Tuning a minibinder against a bacterial four-helix bundle protein

The chemical problem at this site is a mixed surface. The target, a bacterial four-helix bundle protein, presents helices on which methionines and small residues lie among acids, amides and the occasional base. A binder has to cover the greasy parts while giving the polar groups an acceptable substitute for water.

Target sequence: MALIVSFRDLDVYKLAREQAWRIFTITKLFPKEERYSLTDQIRRSSRAVDALIAEAWARRRYRAAFVNKINEAMGEAMETQAWLDQAYDCRYLDREQHHELDGAWQHIGAMLNKMIDRADDFCKVSRK

Starting binder, 93 residues: GLTPEEAARRLVELFKGEDAETVFRILFEVFLAMQDLARALKRIAREDPGSEEGKRIYKAYKEVQRFNWALARYLFELKGEIIRREEEEAARQ

This is the structural model for those sequences.
């Protein structure tokens, strides 16, 4: 569609940005002892995802570069799920909070997998 | 020569037939350990990037990354299967 003119128009970017904000908000309730450990780790990984999507978009001219950046984003999404599991194990999240957040990051990962599968659709703009 | 993608596939095959949640937990820990390894390799390579040792370490970093990307793709699919099974079981109750 000619309506996607910025990485900001990508559904996966919008979701990743929203979910990183939710991670920021929920982690305000984590014990301050985690400030430079679990809280720092989960905020880093969640925020990395939307940034890597934007970087992948900028590199659409080069399929391998695009795919590499989306793969990197997928790894950070998986790592965010790992930190959510640890937050749940530590009782910083209840079962419902964990289920909802984990599901959202699972969805982001699935969308990133689909982007890799359809990389040619994102990269065909560059023809020479 | 075994590509990183082939190595990840072979690791996954070692658990064929095992309980899906058990496989996920084990391979997820492998993924996390390998992510930490990749970060360490990248950091060390950047300390002396022009040297032959730095170049070898950077190559190792890229291979670990490729391995972990393949593993992460499998883990997302496996987690999706686990979630679907849990939803089907809940619907029966």
């Amino acid at each position: 569609m000619a309506l996607i003119v910025s990485f900001r128009d990508l559904d996966v970017y919008k979701l990743a940005r929203e979910q990183a904000w939710r991670i920021f908000t929920i982690t305000k309730l984590f014990p301050k002892e985690e400030r430079y450990s679990l809280t720092d780790q989960i905020r880093r990984s969640s925020r990395a995802v939307d940034a890597l999507i934007a970087e992948a978009w900028a590199r659409r001219r080069y399929r391998a570069a695009f795919v590499n950046k989306i793969n990197e984003a997928m790894g950070e999404a998986m790592e965010t799920q790992a930190w959510l599991d640890q937050a749940y194990d530590c009782r910083y999240l209840d079962r419902e909070q964990h289920h909802e957040l984990d599901g959202a990051w699972q969805h982001i990962g699935a969308m990133l997998n689909k982007m890799i599968d359809r990389a040619d659709d994102f990269c065909k703009v560059s023809r020479k | 020569g075994l590509t990183p993608e082939e190595a990840a596939r072979r690791l996954v095959e070692l658990f064929k037939g095992e309980d899906a949640e058990t496989v996920f937990r084990i391979l997820f820990e492998v993924f996390l350990a390998m992510q930490d390894l990749a970060r360490a390799l990248k950091r060390i390579a950047r300390e002396d990037p022009g040297s032959e040792e730095g170049k070898r370490i950077y190559k190792a970093y890229k291979e670990v990354q490729r391995f972990n990307w393949a593993l992460a793709r499998y883990l997302f699919e496996l987690k999706g299967e686990i979630i679907r099974r849990e939803e089907e079981e809940a619907a029966r109750q």

The binder meets the target with its second and third helices. Each variant makes a single change to the best design so far, which I call the reference. All structures and outcomes here are computed, and none comes from an assay.

The likely effect of G80L is that binding gets much weaker. Gly80, on the binder's third helix, only grazes target Gln106, and with leucine there the complex cannot be modelled reliably. Glycine has no side chain, so its light contact may reflect a close approach with no room for one.

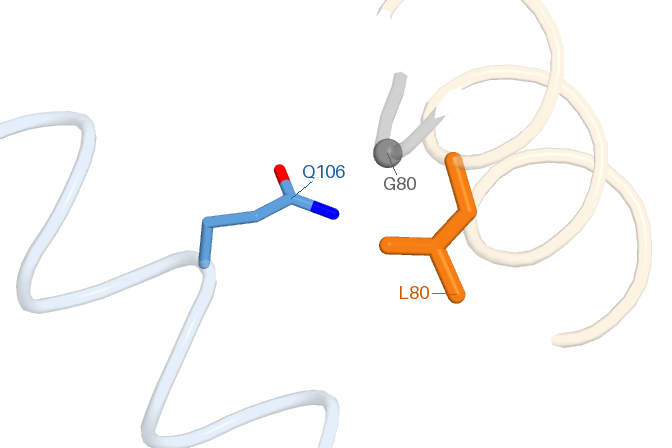
G80L beside target Gln106, with the old side chain in gray, the new one in orange and target residues in blue. These views use one predicted model apiece and draw its polar contacts as dashes; a bond that most other predictions lack is treated as absent in the text.

F76S is a probable impairment. Binder Phe76, also on the third helix, lies against target Met74, Ala77, Met78, Gln106 and Gly109, with a backbone hydrogen bond to Gln106. The serine variant finds no convincing placement, presumably because a small polar group cannot cover that largely nonpolar patch.

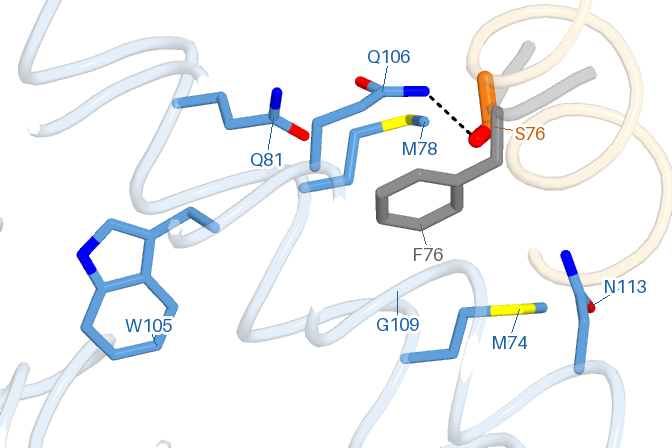
F76S with target Met74, Met78, Gln106 and Gly109.

R39E, in the binder's second helix, is predicted to strengthen binding. Arg39 forms salt bridges with target Glu76 and Glu79 but sits near the like charge of target Arg44. Glu39 keeps no lasting contact. Elsewhere, binder Phe24 gains contact with target Ala82, and binder Phe28 with target Glu79 and Trp83, while binder Arg73 and Phe76 lose target Met74 and Met78, respectively. Relief of repulsion or this reseating may outweigh the lost bridges. The variant becomes the reference.

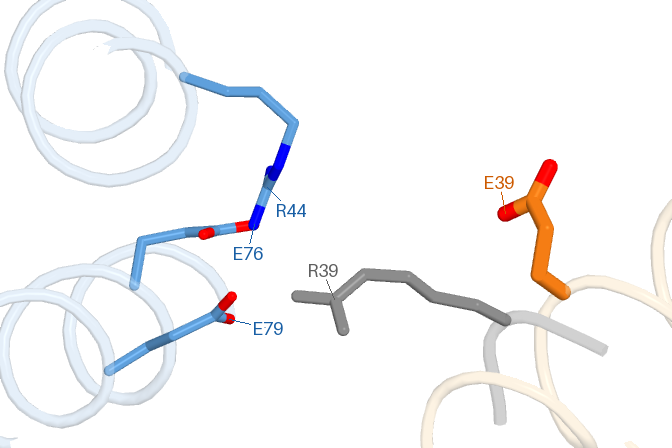
R39E with target Arg44, Glu76 and Glu79.

With K79Y, the binder likely ranks far below the reference. Lys79, on the third helix, rests against target Gln81 and pairs with target Asp85 and Asp102. Tyrosine yields no trustworthy complex, which suggests that a bulky neutral ring is a poor replacement for a flexible cation between acids.

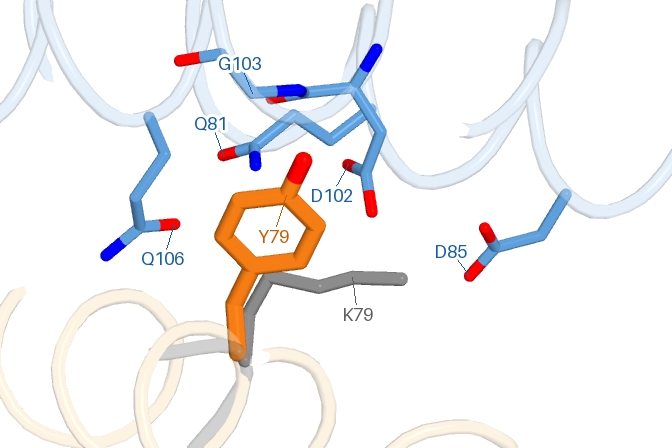
K79Y laid onto the earlier design's pose, with target Gln81, Asp85 and Asp102.

Taken on its own, G80Y appears to disfavor binding strongly in the prediction. Where glycine just brushes target Gln106, tyrosine leaves the binding mode unresolved. As with leucine, crowding is a reasonable guess.

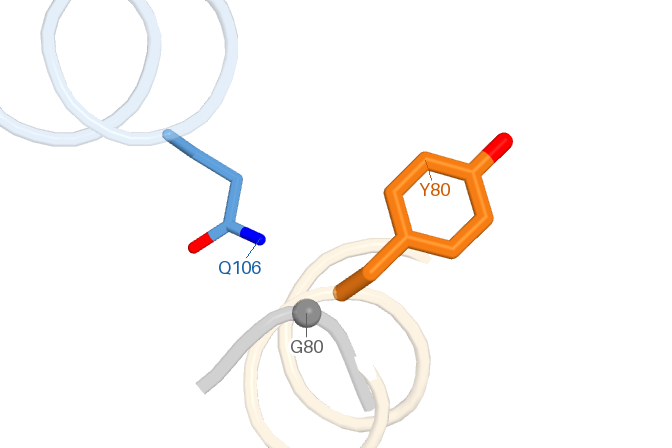
G80Y beside target Gln106.

For I83R, predicted binding is higher. Ile83, further along the third helix, leans on target Asp102 and Gln106 with a purely nonpolar side chain. Arginine makes a salt bridge to Asp102 and hydrogen bonds to target His99, including its backbone, although binder Lys79 loses some packing against Asp102. A charged hydrogen-bond donor seems better matched to this polar patch, and the change is carried forward.

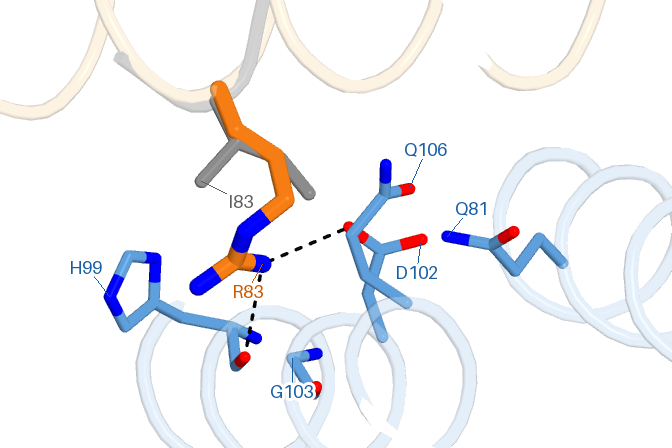
I83R with target His99, Asp102 and Gln106.

The expected effect of F76Y is that binding gets weaker. Tyrosine keeps the phenylalanine's contacts with target Met74, Gln106 and Gly109, and trades packing against target Ala110 for hydrogen bonds to the backbone of Gln106 and Ala110. Those bonds may not repay the cost of stripping water from the hydroxyl and fitting it in.

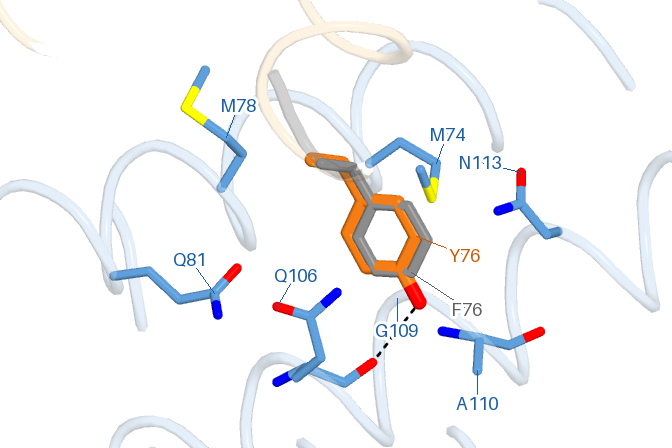
F76Y with target Met74, Gln106, Gly109 and Ala110.

G80I is a probable impairment, and a large one. Branched isoleucine replaces the glycine that skims target Gln106, and again no dependable complex emerges. Aliphatic and aromatic bulk fare alike, pointing to a lack of space or a backbone that needs glycine.

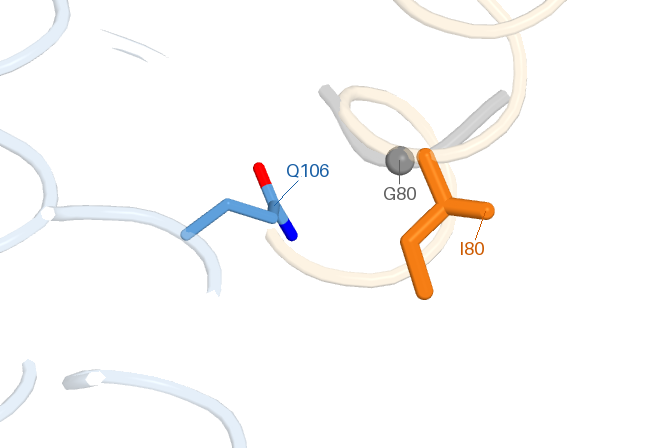
G80I beside target Gln106.

R83K in the binder is predicted to weaken binding sharply. Arg83 bonds to target His99 and Asp102, whereas the lysine variant cannot be docked with any certainty. The charge is unchanged, so arginine's reach and its broad, multi-donor guanidinium group probably matter. Uncharged isoleucine did support a modelled complex, however, so lost bonds do not fully explain the drop.

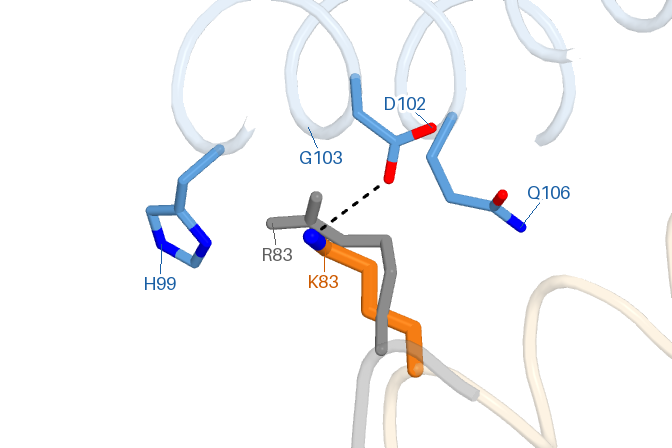
R83K with target His99 and Asp102.

With R73Q, the binder likely ranks above the reference. Arg73, on the third helix, hydrogen bonds to target Asn113 and forms a salt bridge with target Asp117. Glutamine makes only glancing contact with target Met74 and Asn113. The contacts do not explain the gain, but this is the new reference.

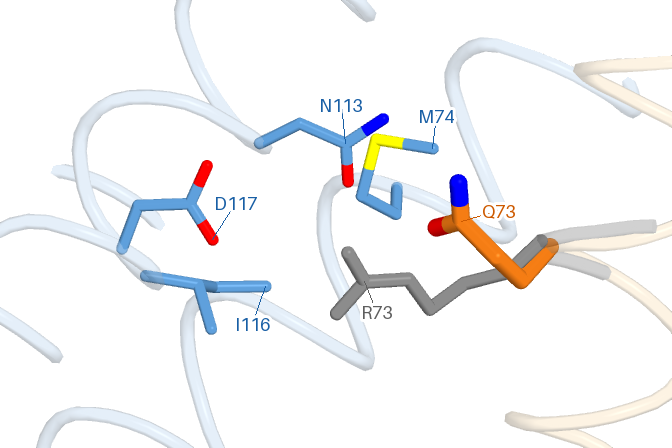
R73Q with target Met74, Asn113 and Asp117.

Taken on its own, Q35R appears to favor binding in the model. Binder Gln35, on the second helix, has no persistent partner in the reference. Arginine reaches target Glu76 and Glu79, while binder Gln73 gains a hydrogen bond to target Asn113 and binder Lys79 settles against target Gln106. These are the acids that Arg39 once paired with, and target Arg44 is again close. Position 35 may simply offer a better approach to them, perhaps helped by Glu39 a turn away. The change is kept.

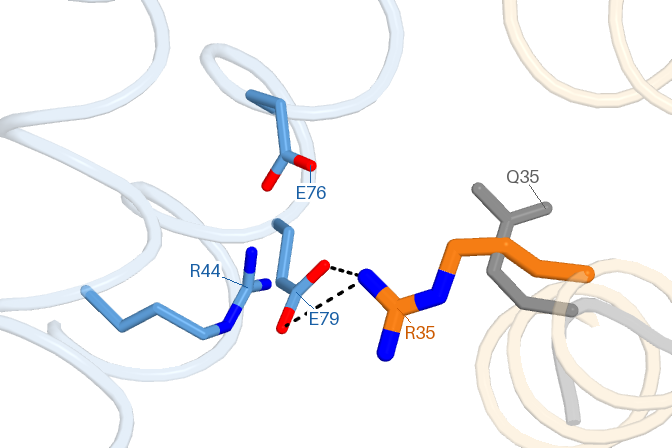
Q35R with target Arg44, Glu76 and Glu79.

For W69Y, predicted binding is steady. Trp69, on the binder's third helix, lies across target Asn68 and Asn71. Tyrosine covers both, adds target Glu72 and hydrogen bonds to the Asn68 backbone. Either ring seems adequate, and the reference keeps tryptophan.

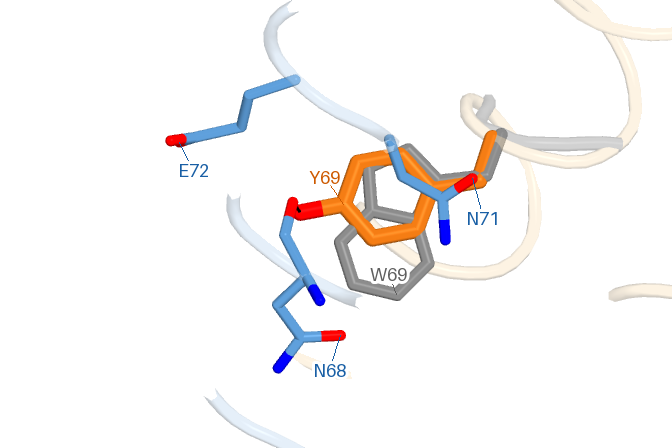
W69Y with target Asn68, Asn71 and Glu72.

The likely effect of E86Q is that binding gets neither stronger nor weaker. Both side chains, late in the third helix, merely skirt target His99. Small contact gains at binder Lys79 and Arg83 bring no net benefit. The charge at this edge seems unimportant, and Glu86 stays.

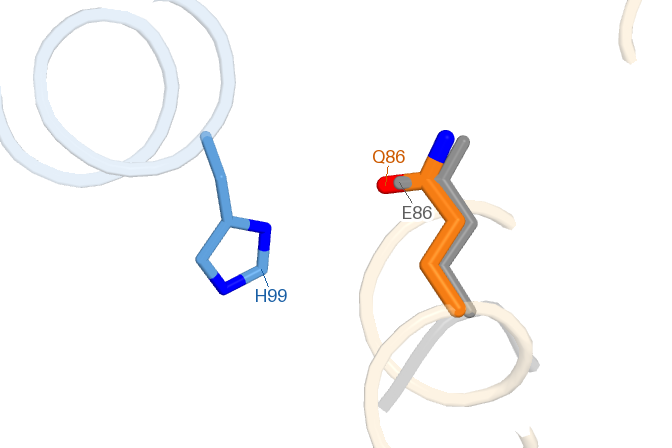
E86Q beside target His99.

F76L is a probable setback for binding. Leucine retains target Met74, Gly109 and the backbone hydrogen bond to Gln106, but loses the ring's packing against Gln106 and Ala110. A new contact between binder Gln73 and target Met74 does not compensate. Together with serine and tyrosine, this suggests the spot wants a full ring without a polar tip.

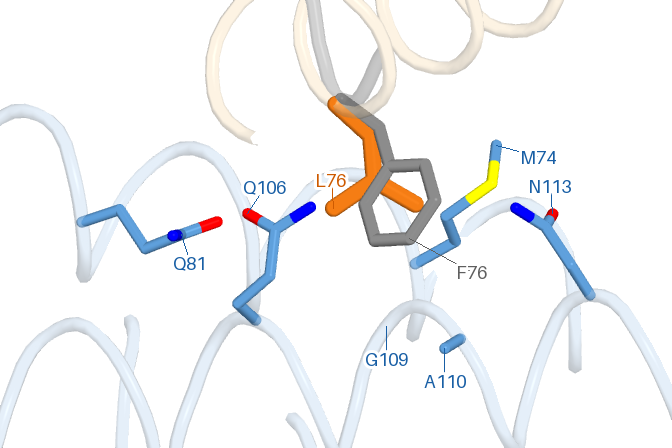
F76L with target Met74, Gln106, Gly109 and Ala110.

F31Y is predicted to leave binding about as it is. Phe31, on the binder's second helix, covers target Gly75 and Met78. Tyrosine holds only Met78, and binder Lys79 slips off target Gln106. The hydroxyl seems tolerable here but earns nothing, so Phe31 remains.

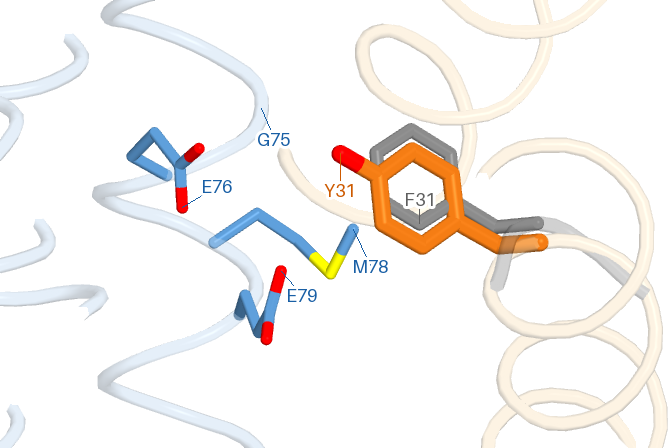
F31Y with target Gly75 and Met78.

With F28V, the binder likely ranks alongside the reference. Phe28, on the second helix, spans target Met78, Glu79, Ala82 and Trp83, while valine reaches only Met78 and Ala82. Binder Phe24 and Lys79 also shed contacts, but new ones appear, including hydrogen bonds from binder Gln65 to target Asn68 and binder Arg83 to target His99. These may offset the losses. Valine is not adopted.

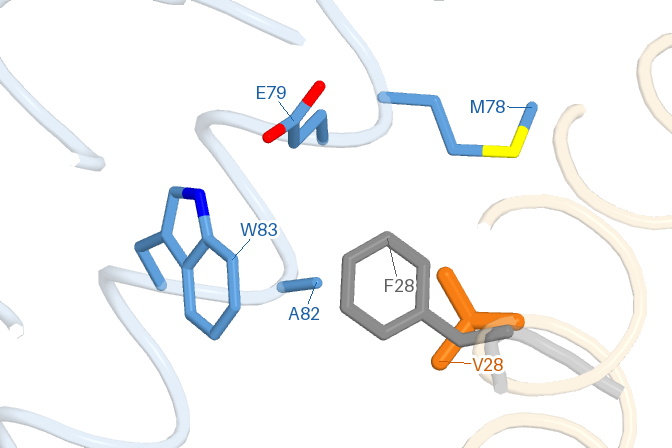
F28V with target Met78, Glu79, Ala82 and Trp83.

Taken on its own, L75H appears to disfavor binding in the prediction. Leu75, on the third helix, sits against target Met78. Histidine keeps that contact and adds a hydrogen bond to target Gln81, but binder Phe24 loses target Met78 and Ala82, and binder Lys79 loses Gln81. The polar ring plausibly unsettles the nonpolar cluster around the methionine.

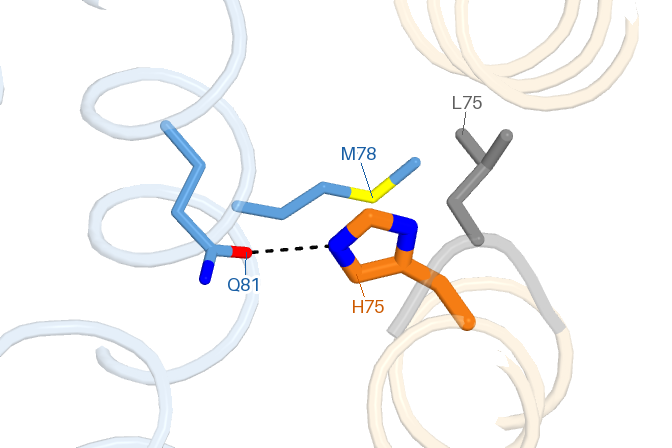
L75H with target Met78 and Gln81.

For W69V, predicted binding is much lower. Valine still meets target Asn71 but no longer reaches Asn68, while binder Arg83 trades packing on target Asp102 for a hydrogen bond to His99. Since tyrosine is tolerated, the likely need is a broad ring across these amides. Valine's poor helix propensity could add to the cost.

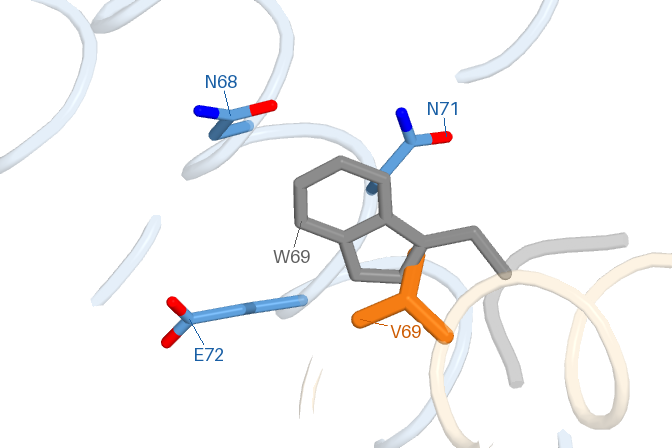
W69V with target Asn68 and Asn71.

The likely effect of Q73S is that binding gets weaker. Binder Gln73 hydrogen bonds to target Asn113, and serine, probably too short, has no consistent contact. Arginine also made that bond yet ranked below glutamine, so reach alone is not the whole explanation.

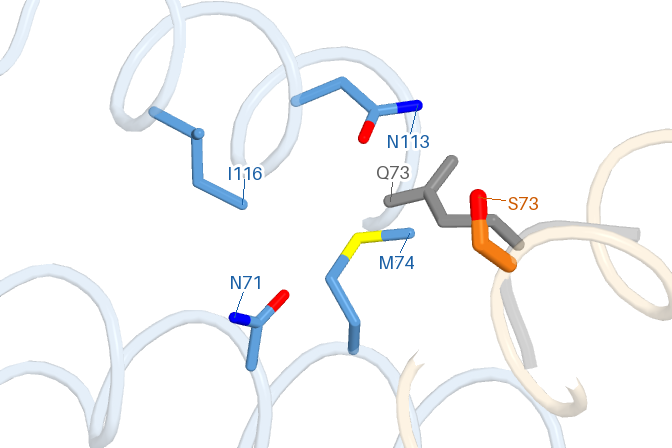
Q73S with target Met74 and Asn113.

The best design overall carries R39E, I83R, R73Q and Q35R. Its predicted binding is far better than the starting binder's, and its interface is modelled with confidence.

Final sequence: GLTPEEAARRLVELFKGEDAETVFRILFEVFLAMRDLAEALKRIAREDPGSEEGKRIYKAYKEVQRFNWALAQYLFELKGEIRRREEEEAARQ

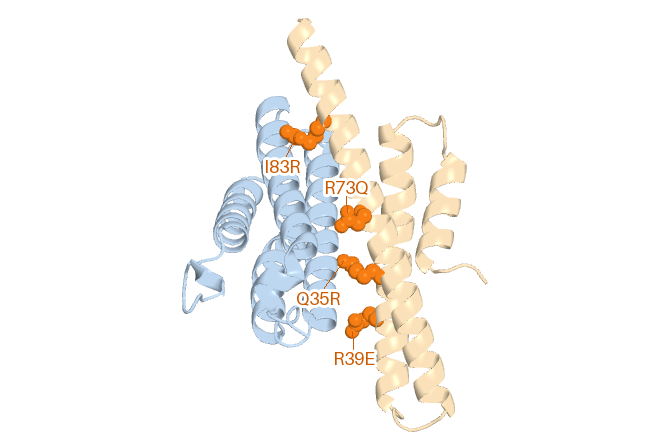
The final complex, with the target in pale blue, the binder in pale orange and the side chains that differ from the start as orange spheres.

For this target, the predictions favor a nonpolar center with well-placed charges around it. On the binder, that means phenylalanine at 76 over target Met74, Gly109 and Ala110, leucine at 75 against target Met78, glycine at 80, and tryptophan or tyrosine at 69 across target Asn68 and Asn71. Binder positions 28 and 31 also cover Met78 but are more forgiving, accepting valine and tyrosine, respectively.

Around that center, they favor binder Arg35 facing target Glu76 and Glu79, Lys79 between target Asp85 and Asp102, Arg83 at target His99 and Asp102, and Gln73 beside target Asn113, with glutamate preferred to arginine at 39. They argue against bulk at 80, shrinking 69, 73 or 76, polar rings at 75 or 76, tyrosine at 79 and lysine at 83. An added hydrogen bond or salt bridge is not enough by itself to raise predicted binding.